The target was a DUF3168 domain-containing protein from Rothia, possibly a single domain of it. Its binding site was largely helical, with adjoining loops and a small contribution from a strand.

Target sequence: MKPVDISAIVQKILSALPGVAVSGGATSQTLGKLPACIWEVVSASPAVGSPRMGHAVDAAVNVHVYAPTRAESMRLCGEAVQLLEAAHTLGPIVGADYVARCWVEAEPILAGSHTLHSAHVTETRATVRIVARGSVSI

Starting minibinder, 82 residues: HPSEKEARRIMKKMAQKFLRSLVRKEKEEGKEELDVDKPLKKSAKFIHAASKFIEKFAKENGRLPSEEEQQKFSEKMSKELQ

Structure prediction before any mutation:
């Protein structure tokens, strides 16, 4: 059981993107509303540090953006990763949990073009690393 | 042609500067830890506007905006997002 809720942090940050449907993992509801941003935590481990810092997580997060055009999917994916990278400037995001570091591990890249319900959809994906911490009051 | 990687680096710098300024202003007004949603939404709107500004600027000028041009945009956008 992780002391820091990385999924809640990612969802809250990305949900601030204007006009973008956001969920952890693909759902029919999210992909039915374009543009859409799907994130996935692909690894998570205790962050390296003091033995007394059980409230820290180092995670890799994949970000997928689906949009009607290549330009829109790439732009929005860039905006998503930039918002995640900027979040360390904020204090707590969910409860006492905050982002200590975030950086892009894999830059946004076009991942493919698809047809969904006779509409063209372009996917861009990126990977970020996030170190998130809980408040250390003691 | 300006590279997408270089354009993202510029946008990152603009976004971080904007957010630092936003957090500093809230501390000066005594609004500590009240609601992260507002600065987060303002940051997302700023990033969206900056992304479009950089894209349009590069298309029209064949180069990325200078620091002075970045600052002028950021000041204008900060007023609009108040």
């Amino acid at each position: 059981m992780k002391p820091v809720d990385i999924s809640a942090i990612v969802q809250k940050i990305l949900s601030a993107l204007p006009g973008v449907a956001v969920s952890g993992g693909a759902t029919s509801q999210t992909l039915g509303k374009l543009p859409a941003c799907i994130w996935e935590v692909v690894s998570a481990s205790p962050a390296v540090g003091s033995p007394r810092m059980g409230h820290a997580v180092d995670a890799a997060v994949n970000v997928h953006v689906y949009a009607p055009t290549r330009a829109e999917s790439m732009r929005l994916c860039g905006e998503a990763v930039q918002l995640l990278e900027a979040a360390h400037t904020l204090g707590p995001i969910v409860g006492a949990d905050y982002v200590a570091r975030c950086w892009v591990e894999a830059e946004p890249i076009l991942a493919g073009s698809h047809t969904l319900h006779s509409a063209h959809v372009t996917e861009t994906r990126a990977t970020v690393r996030i170190v998130a911490r809980g408040s250390v009051s003691i | 042609h300006p590279s997408e990687k270089e354009a993202r680096r510029i946008m990152k710098k603009m976004a971080q500067k904007f957010l630092r300024s936003l957090v500093r202003k809230e501390k000066e007004e005594g609004k500590e830890e009240l609601d992260v949603d507002k600065p987060l939404k303002k940051s997302a709107k700023f990033i969206h506007a900056a992304s479009k500004f950089i894209e349009k600027f590069a298309k029209e000028n064949g180069r990325l905006p200078s620091e002075e041009e970045q600052q002028k945009f950021s000041e204008k956008m900060s007023k609009e997002l108040q």

All structures and binding outcomes described here were computed, and none was measured experimentally. Each design was made from the baseline, the best binder so far, and compared with it. Mutated residues always belong to the binder.

## Design 1: V36L, L40I

In helix 2, V36 touched target L90 and I93, while L40 lay against target K12, I13, A16, L83 and L90. Predicted binding deteriorated. L36 kept only target L90, and I40 only A16 and L90, suggesting that shape mattered as well as hydrophobicity.

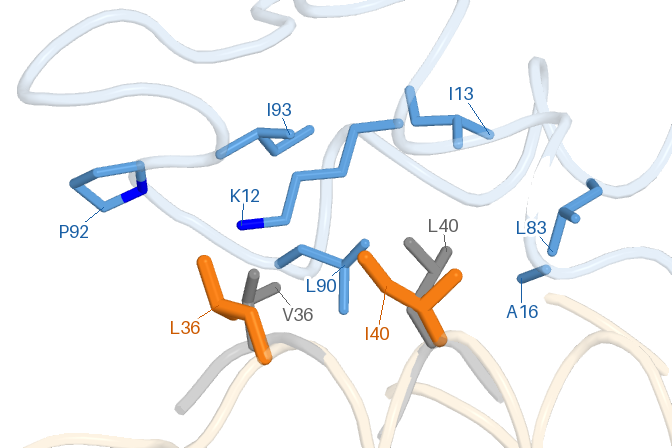
L40I and V36L near target I13, L83 and L90, with old side chains gray, new ones orange and target residues blue. Each close-up shows one of several predicted models, with close polar atoms joined by dashes; some don't hold up in repeat predictions, and the text doesn't count them.

## Design 2: E4K, R8K, V36I, H48T

In helix 1, E4 grazed target M74 and R8 paired with E107. V36 touched target L90 and I93, and H48 hydrogen-bonded to E79. The expected effect on affinity was detrimental. T48 kept its bond, but K8 lost the salt bridge and I36 left target L90, both plausible costs.

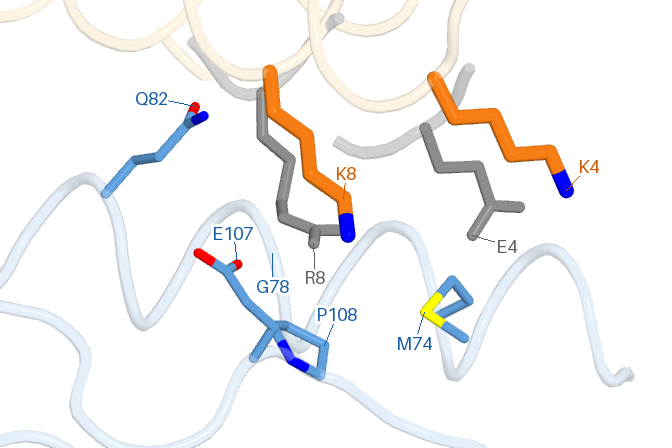
R8K and E4K with target M74, Q82 and E107.

## Design 3: R8Q, A44V, I47K, S51H

R8 paired with target E107. Along helix 2, A44 touched target A16 and L83, I47 lay against E79, Q82 and L83, and S51 hydrogen-bonded to E79. The modelled interaction was far weaker than the baseline's. Q8 and H51 made no stable contacts, and K47 traded packing for a hydrogen bond to target Q82; these losses probably compounded.

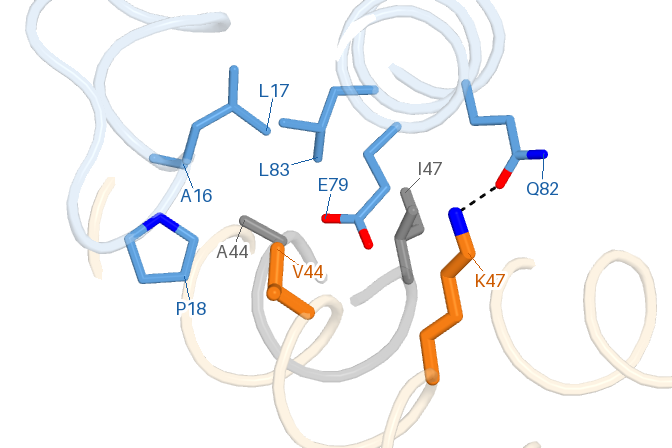
A44V and I47K with target P18, Q82 and L83.

## Design 4: Q16Y, D37W, P39I, A44V

Q16 grazed target H88, D37 paired with target K12, P39 touched L90, and A44 met A16 and L83. The variant was predicted to associate less readily. Y16, W37 and V44 added packing, which apparently did not offset lost salt bridges to target K12 and E85.

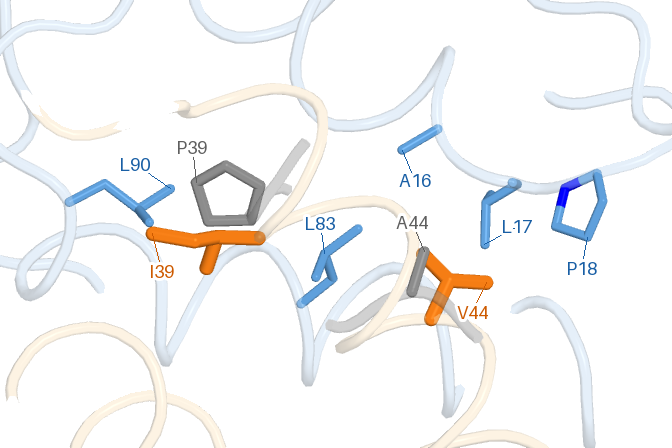
A44V and P39I with target L17, P18 and L90.

## Design 5: E4D, H48N

E4 lay at the edge near target M74, and H48 hydrogen-bonded to E79. As modelled, the variant seemed no different as a binder. D4 had no stable partner, while N48 preserved the hydrogen bond, suggesting that an amide could stand in for histidine.

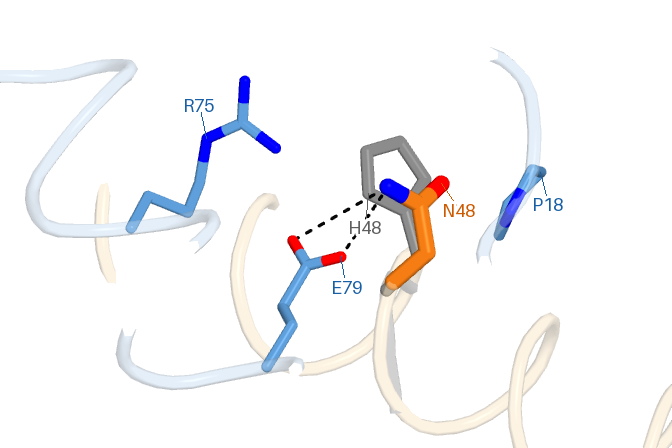
H48N with target P18, R75 and E79.

## Design 6: V36I, L40F

V36 and L40 shared the hydrophobic patch around target L90. Predictions indicated a worse binder. F40 reached target A87 and I93 but left K12, A16 and L83, and I36 made only glancing contact. The ring may have crowded its neighbors.

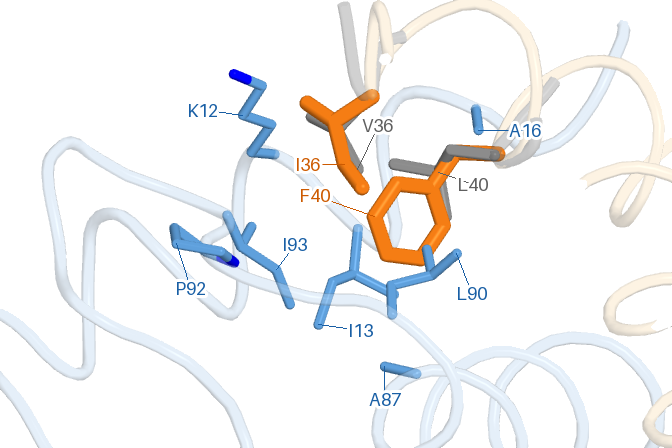
L40F and V36I with target I13, A87, L90 and I93.

## Design 7: E4D, K12Y, A44Q, K52L

Binder K12 paired with target E85, A44 touched target A16 and L83, and E4 and K52 were peripheral. Computed binding deteriorated. Y12 kept packing without the salt bridge, and Q44 shifted to target L17, P18 and E79. Lost charge pairing or extra bulk at position 44 could have been responsible.

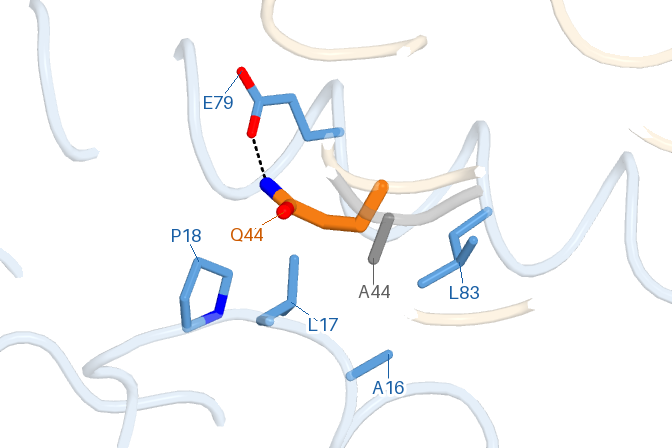
A44Q with target L17, P18 and E79.

## Design 8: R8G, K12L, V23P, E55M

Binder R8, K12 and E55 formed salt bridges with target E107, E85 and R75, respectively, and V23 brushed T89. The predicted effect on affinity was severely detrimental. Those bridges disappeared, and glycine and proline may also have destabilized helix 1.

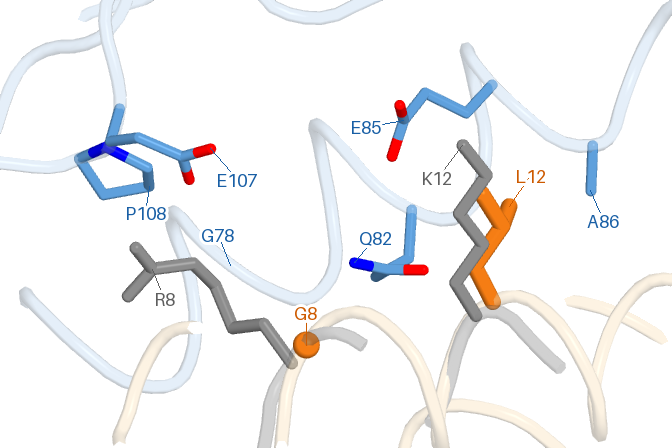
R8G and K12L with target Q82, E85 and E107.

## Design 9: R20S, L40F

R20 in helix 1 had no stable partner, whereas L40 filled the hydrophobic patch. The computed interaction was far weaker. S20 grazed target T89, and F40 again left A16 and L83, suggesting a poor fit. The contacts did not explain why the loss exceeded that in design 6.

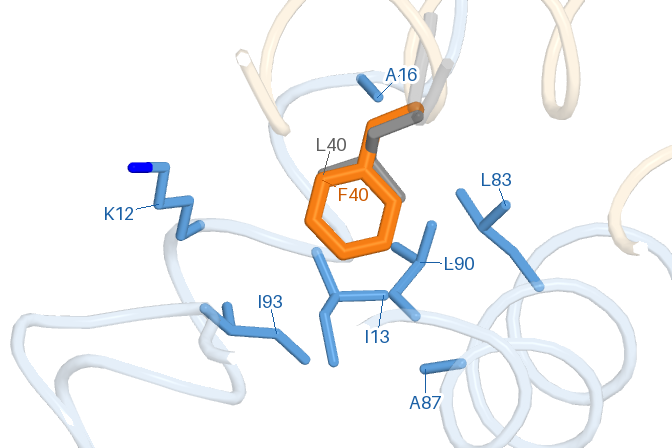
L40F with target A16, L83, A87 and I93.

## Design 10: R8I, D37E, L40V, I47R

R8 and D37 paired with target E107 and K12, and both L40 and I47 touched target L83. The variant was expected to associate far less readily. It could not be placed reliably on the target, so disrupted hydrophobic packing was only a possible explanation.

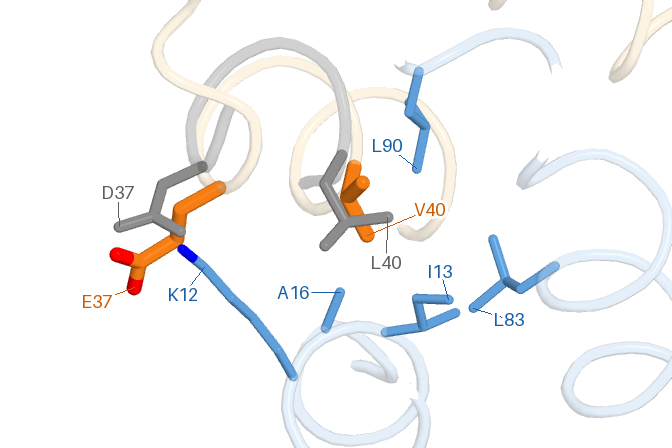
L40V and D37E with target K12, I13 and L83.

## Design 11: L19F, A44V

L19 in helix 1 rested on target A86, T89 and L90, and A44 on A16 and L83. The modelled variant appeared to bind more weakly. F19 exchanged target L90 for L83, V44 added L17 and P18, and binder S51 lost its hydrogen bond to target E79. The added bulk may have shifted helix 2.

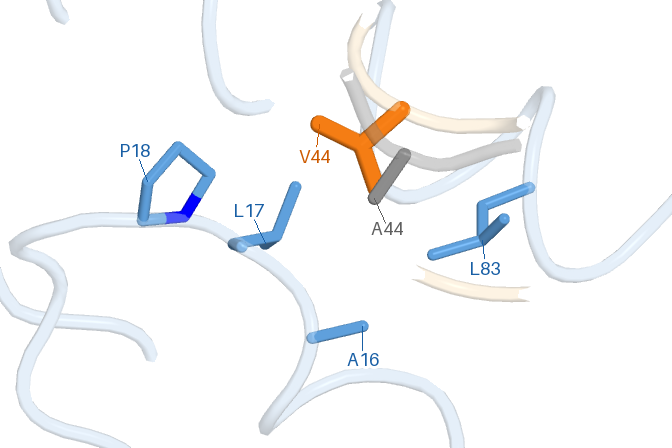
A44V with target A16, L17, P18 and L83.

## Design 12: K41I, I47M

K41 skimmed target A16, while I47 lay against E79, Q82 and L83. The change was predicted to be neutral. I41 made no lasting contact, and M47 kept the same partners as isoleucine, probably because it is nonpolar and flexible.

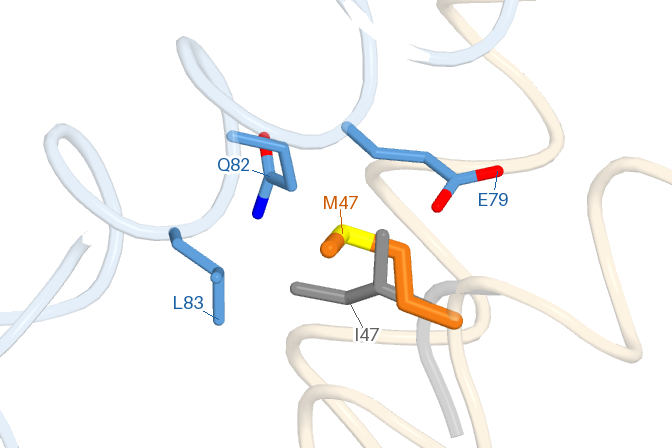
I47M with target E79, Q82 and L83.

## Design 13: K5R, M11L

In helix 1, K5 had no stable partner and M11 touched target Q82. Predicted binding improved, and this design replaced the starting sequence as the baseline. R5 remained unengaged and L11 still touched target Q82, so the contacts neither explained the gain nor assigned it to either mutation.

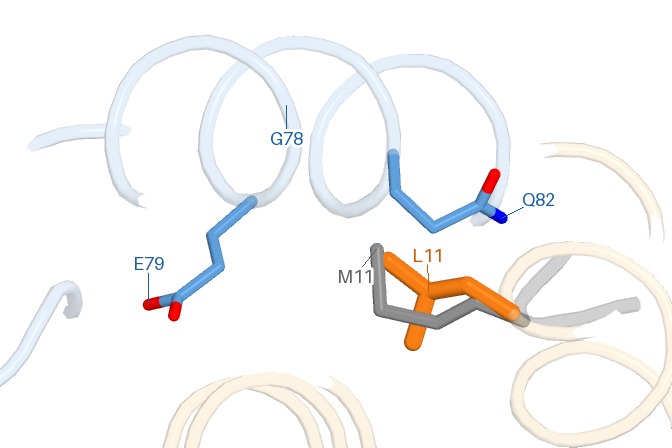
M11L with target G78, E79 and Q82.

## Design 14: K12L, L19S, V36I, L40V

Binder K12 paired with target E85, while L19, V36 and L40 surrounded target L90. The expected effect on affinity was detrimental. S19 scarcely reached the target, V40 lost target K12 and L83, and salt bridges to E85 and R75 disappeared. The smaller side chains probably left the patch underfilled.

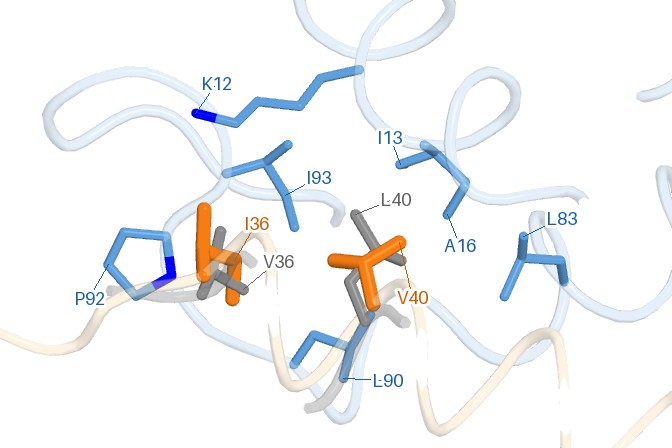
L40V and V36I with target I13, L83, L90 and I93.

## Design 15: L11F, L40P, A44V, K52E

L11 touched target Q82, L40 and A44 shared target A16 and L83, and K52 now rested on R75. The predicted interaction was far weaker than the baseline's. No dependable binding arrangement emerged; proline may have both distorted helix 2 and removed its packing.

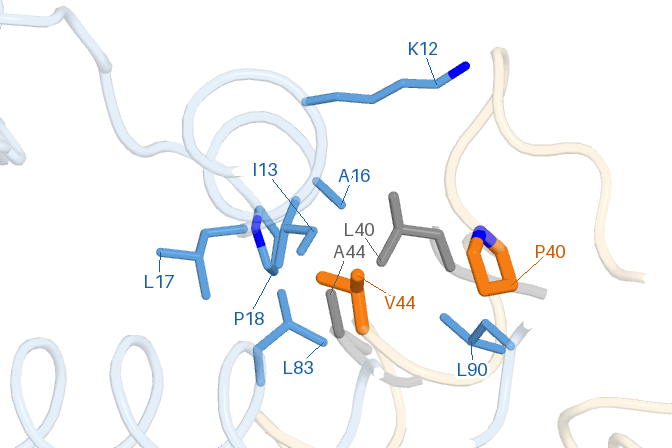
L40P and A44V, laid onto the earlier design's pose, with target A16, L83 and L90.

## Design 16: I47K, E55R

I47 lay against target E79, Q82 and L83, and E55 paired with R75. The variant was computed to associate far less readily. Its placement was uncertain, but lysine plausibly put charge into a packed position, and R55 may have repelled target R75.

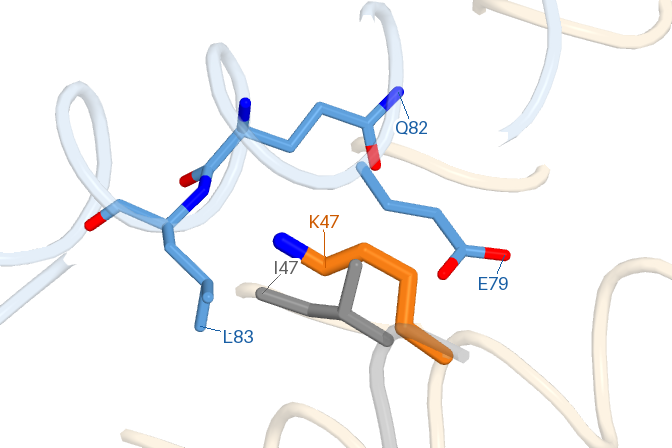
I47K with target E79, Q82 and L83.

## Design 17: P39L, H48R

P39 only grazed target L90 in this baseline, while H48 touched P18 and hydrogen-bonded to E79. Modelled binding seemed unchanged. L39 settled against target L90, and R48 formed a salt bridge with E79 and a hydrogen bond to the P18 backbone. The cost of desolvating and ordering arginine may have cancelled these gains, and neither mutation was kept.

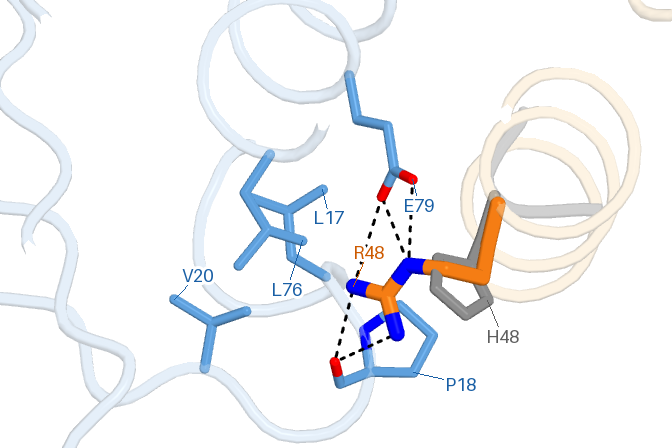
H48R with target P18 and E79.

## Design 18: V36I, K41R, I47F, K52Y

V36 touched target L90 and I93, K41 skimmed A16, I47 met E79, Q82 and L83, and K52 rested on R75. Predictions indicated a far worse binder. Only F47 changed partners, trading target E79 for A86. Its ring may have fitted poorly, although this small shift hardly explained so large a loss.

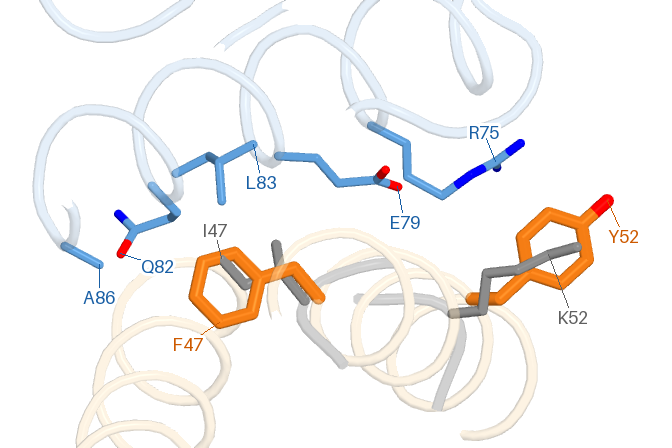
I47F and K52Y with target R75, E79 and A86.

## Design 19: E4N, A15S, R20D, L34P

In helix 1, E4 grazed target M74 and A15 touched Q82; R20 and the loop residue L34 had no stable partners. Predicted binding improved, and all four mutations were kept. S15 still touched target Q82, D20 brushed T89, and binder Q16 gained a hydrogen bond to T89, while N4 and P34 stayed unengaged. That bond or a stiffer loop may have helped, but no mutation was tested alone.

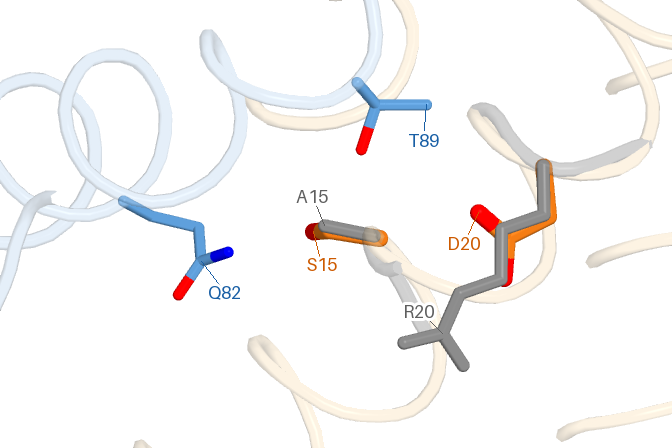
A15S and R20D with target Q82 and T89.

## Final design and target preferences

Design 19 was the best overall and was predicted to bind better than the start. It carried E4N, K5R, M11L, A15S, R20D and L34P.

Final sequence: HPSNREARRILKKMSQKFLDSLVRKEKEEGKEEPDVDKPLKKSAKFIHAASKFIEKFAKENGRLPSEEEQQKFSEKMSKELQ

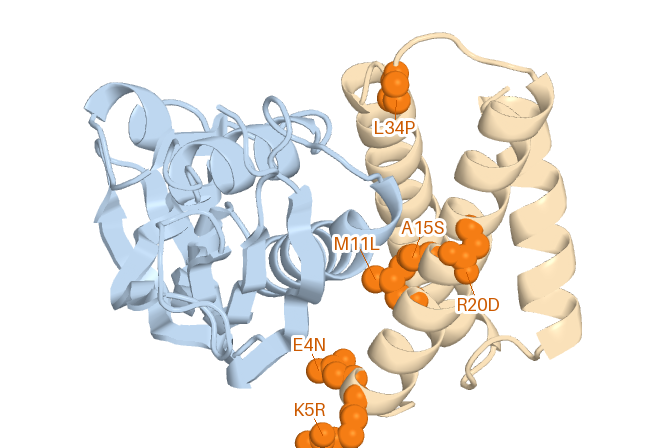
The final complex, with the target pale blue, the binder pale orange and side chains that differ from the start as orange spheres.

Because mutations always came in groups, preferences at single positions remained inferences. The predictions favored aliphatic packing by binder L19, V36 and L40 around target L90, and a small alanine at position 44. Position 47 suited isoleucine or methionine against target E79, Q82 and L83. Target E79 was served by hydrogen-bond donors: binder S51, and histidine, asparagine or arginine at position 48. Around this core, the favored designs retained salt bridges from binder R8, K12, D37 and E55 to target E107, E85, K12 and R75, respectively.

The predictions disfavored replacing binder L19, V36 or L40, enlarging A44, placing a positive charge or aromatic ring at position 47, removing those salt bridges, or introducing proline or glycine into the helices. Extra contacts alone did not ensure improvement, and the predicted gains came from changes in helix 1 and the loop that left the core and its charge pairs intact.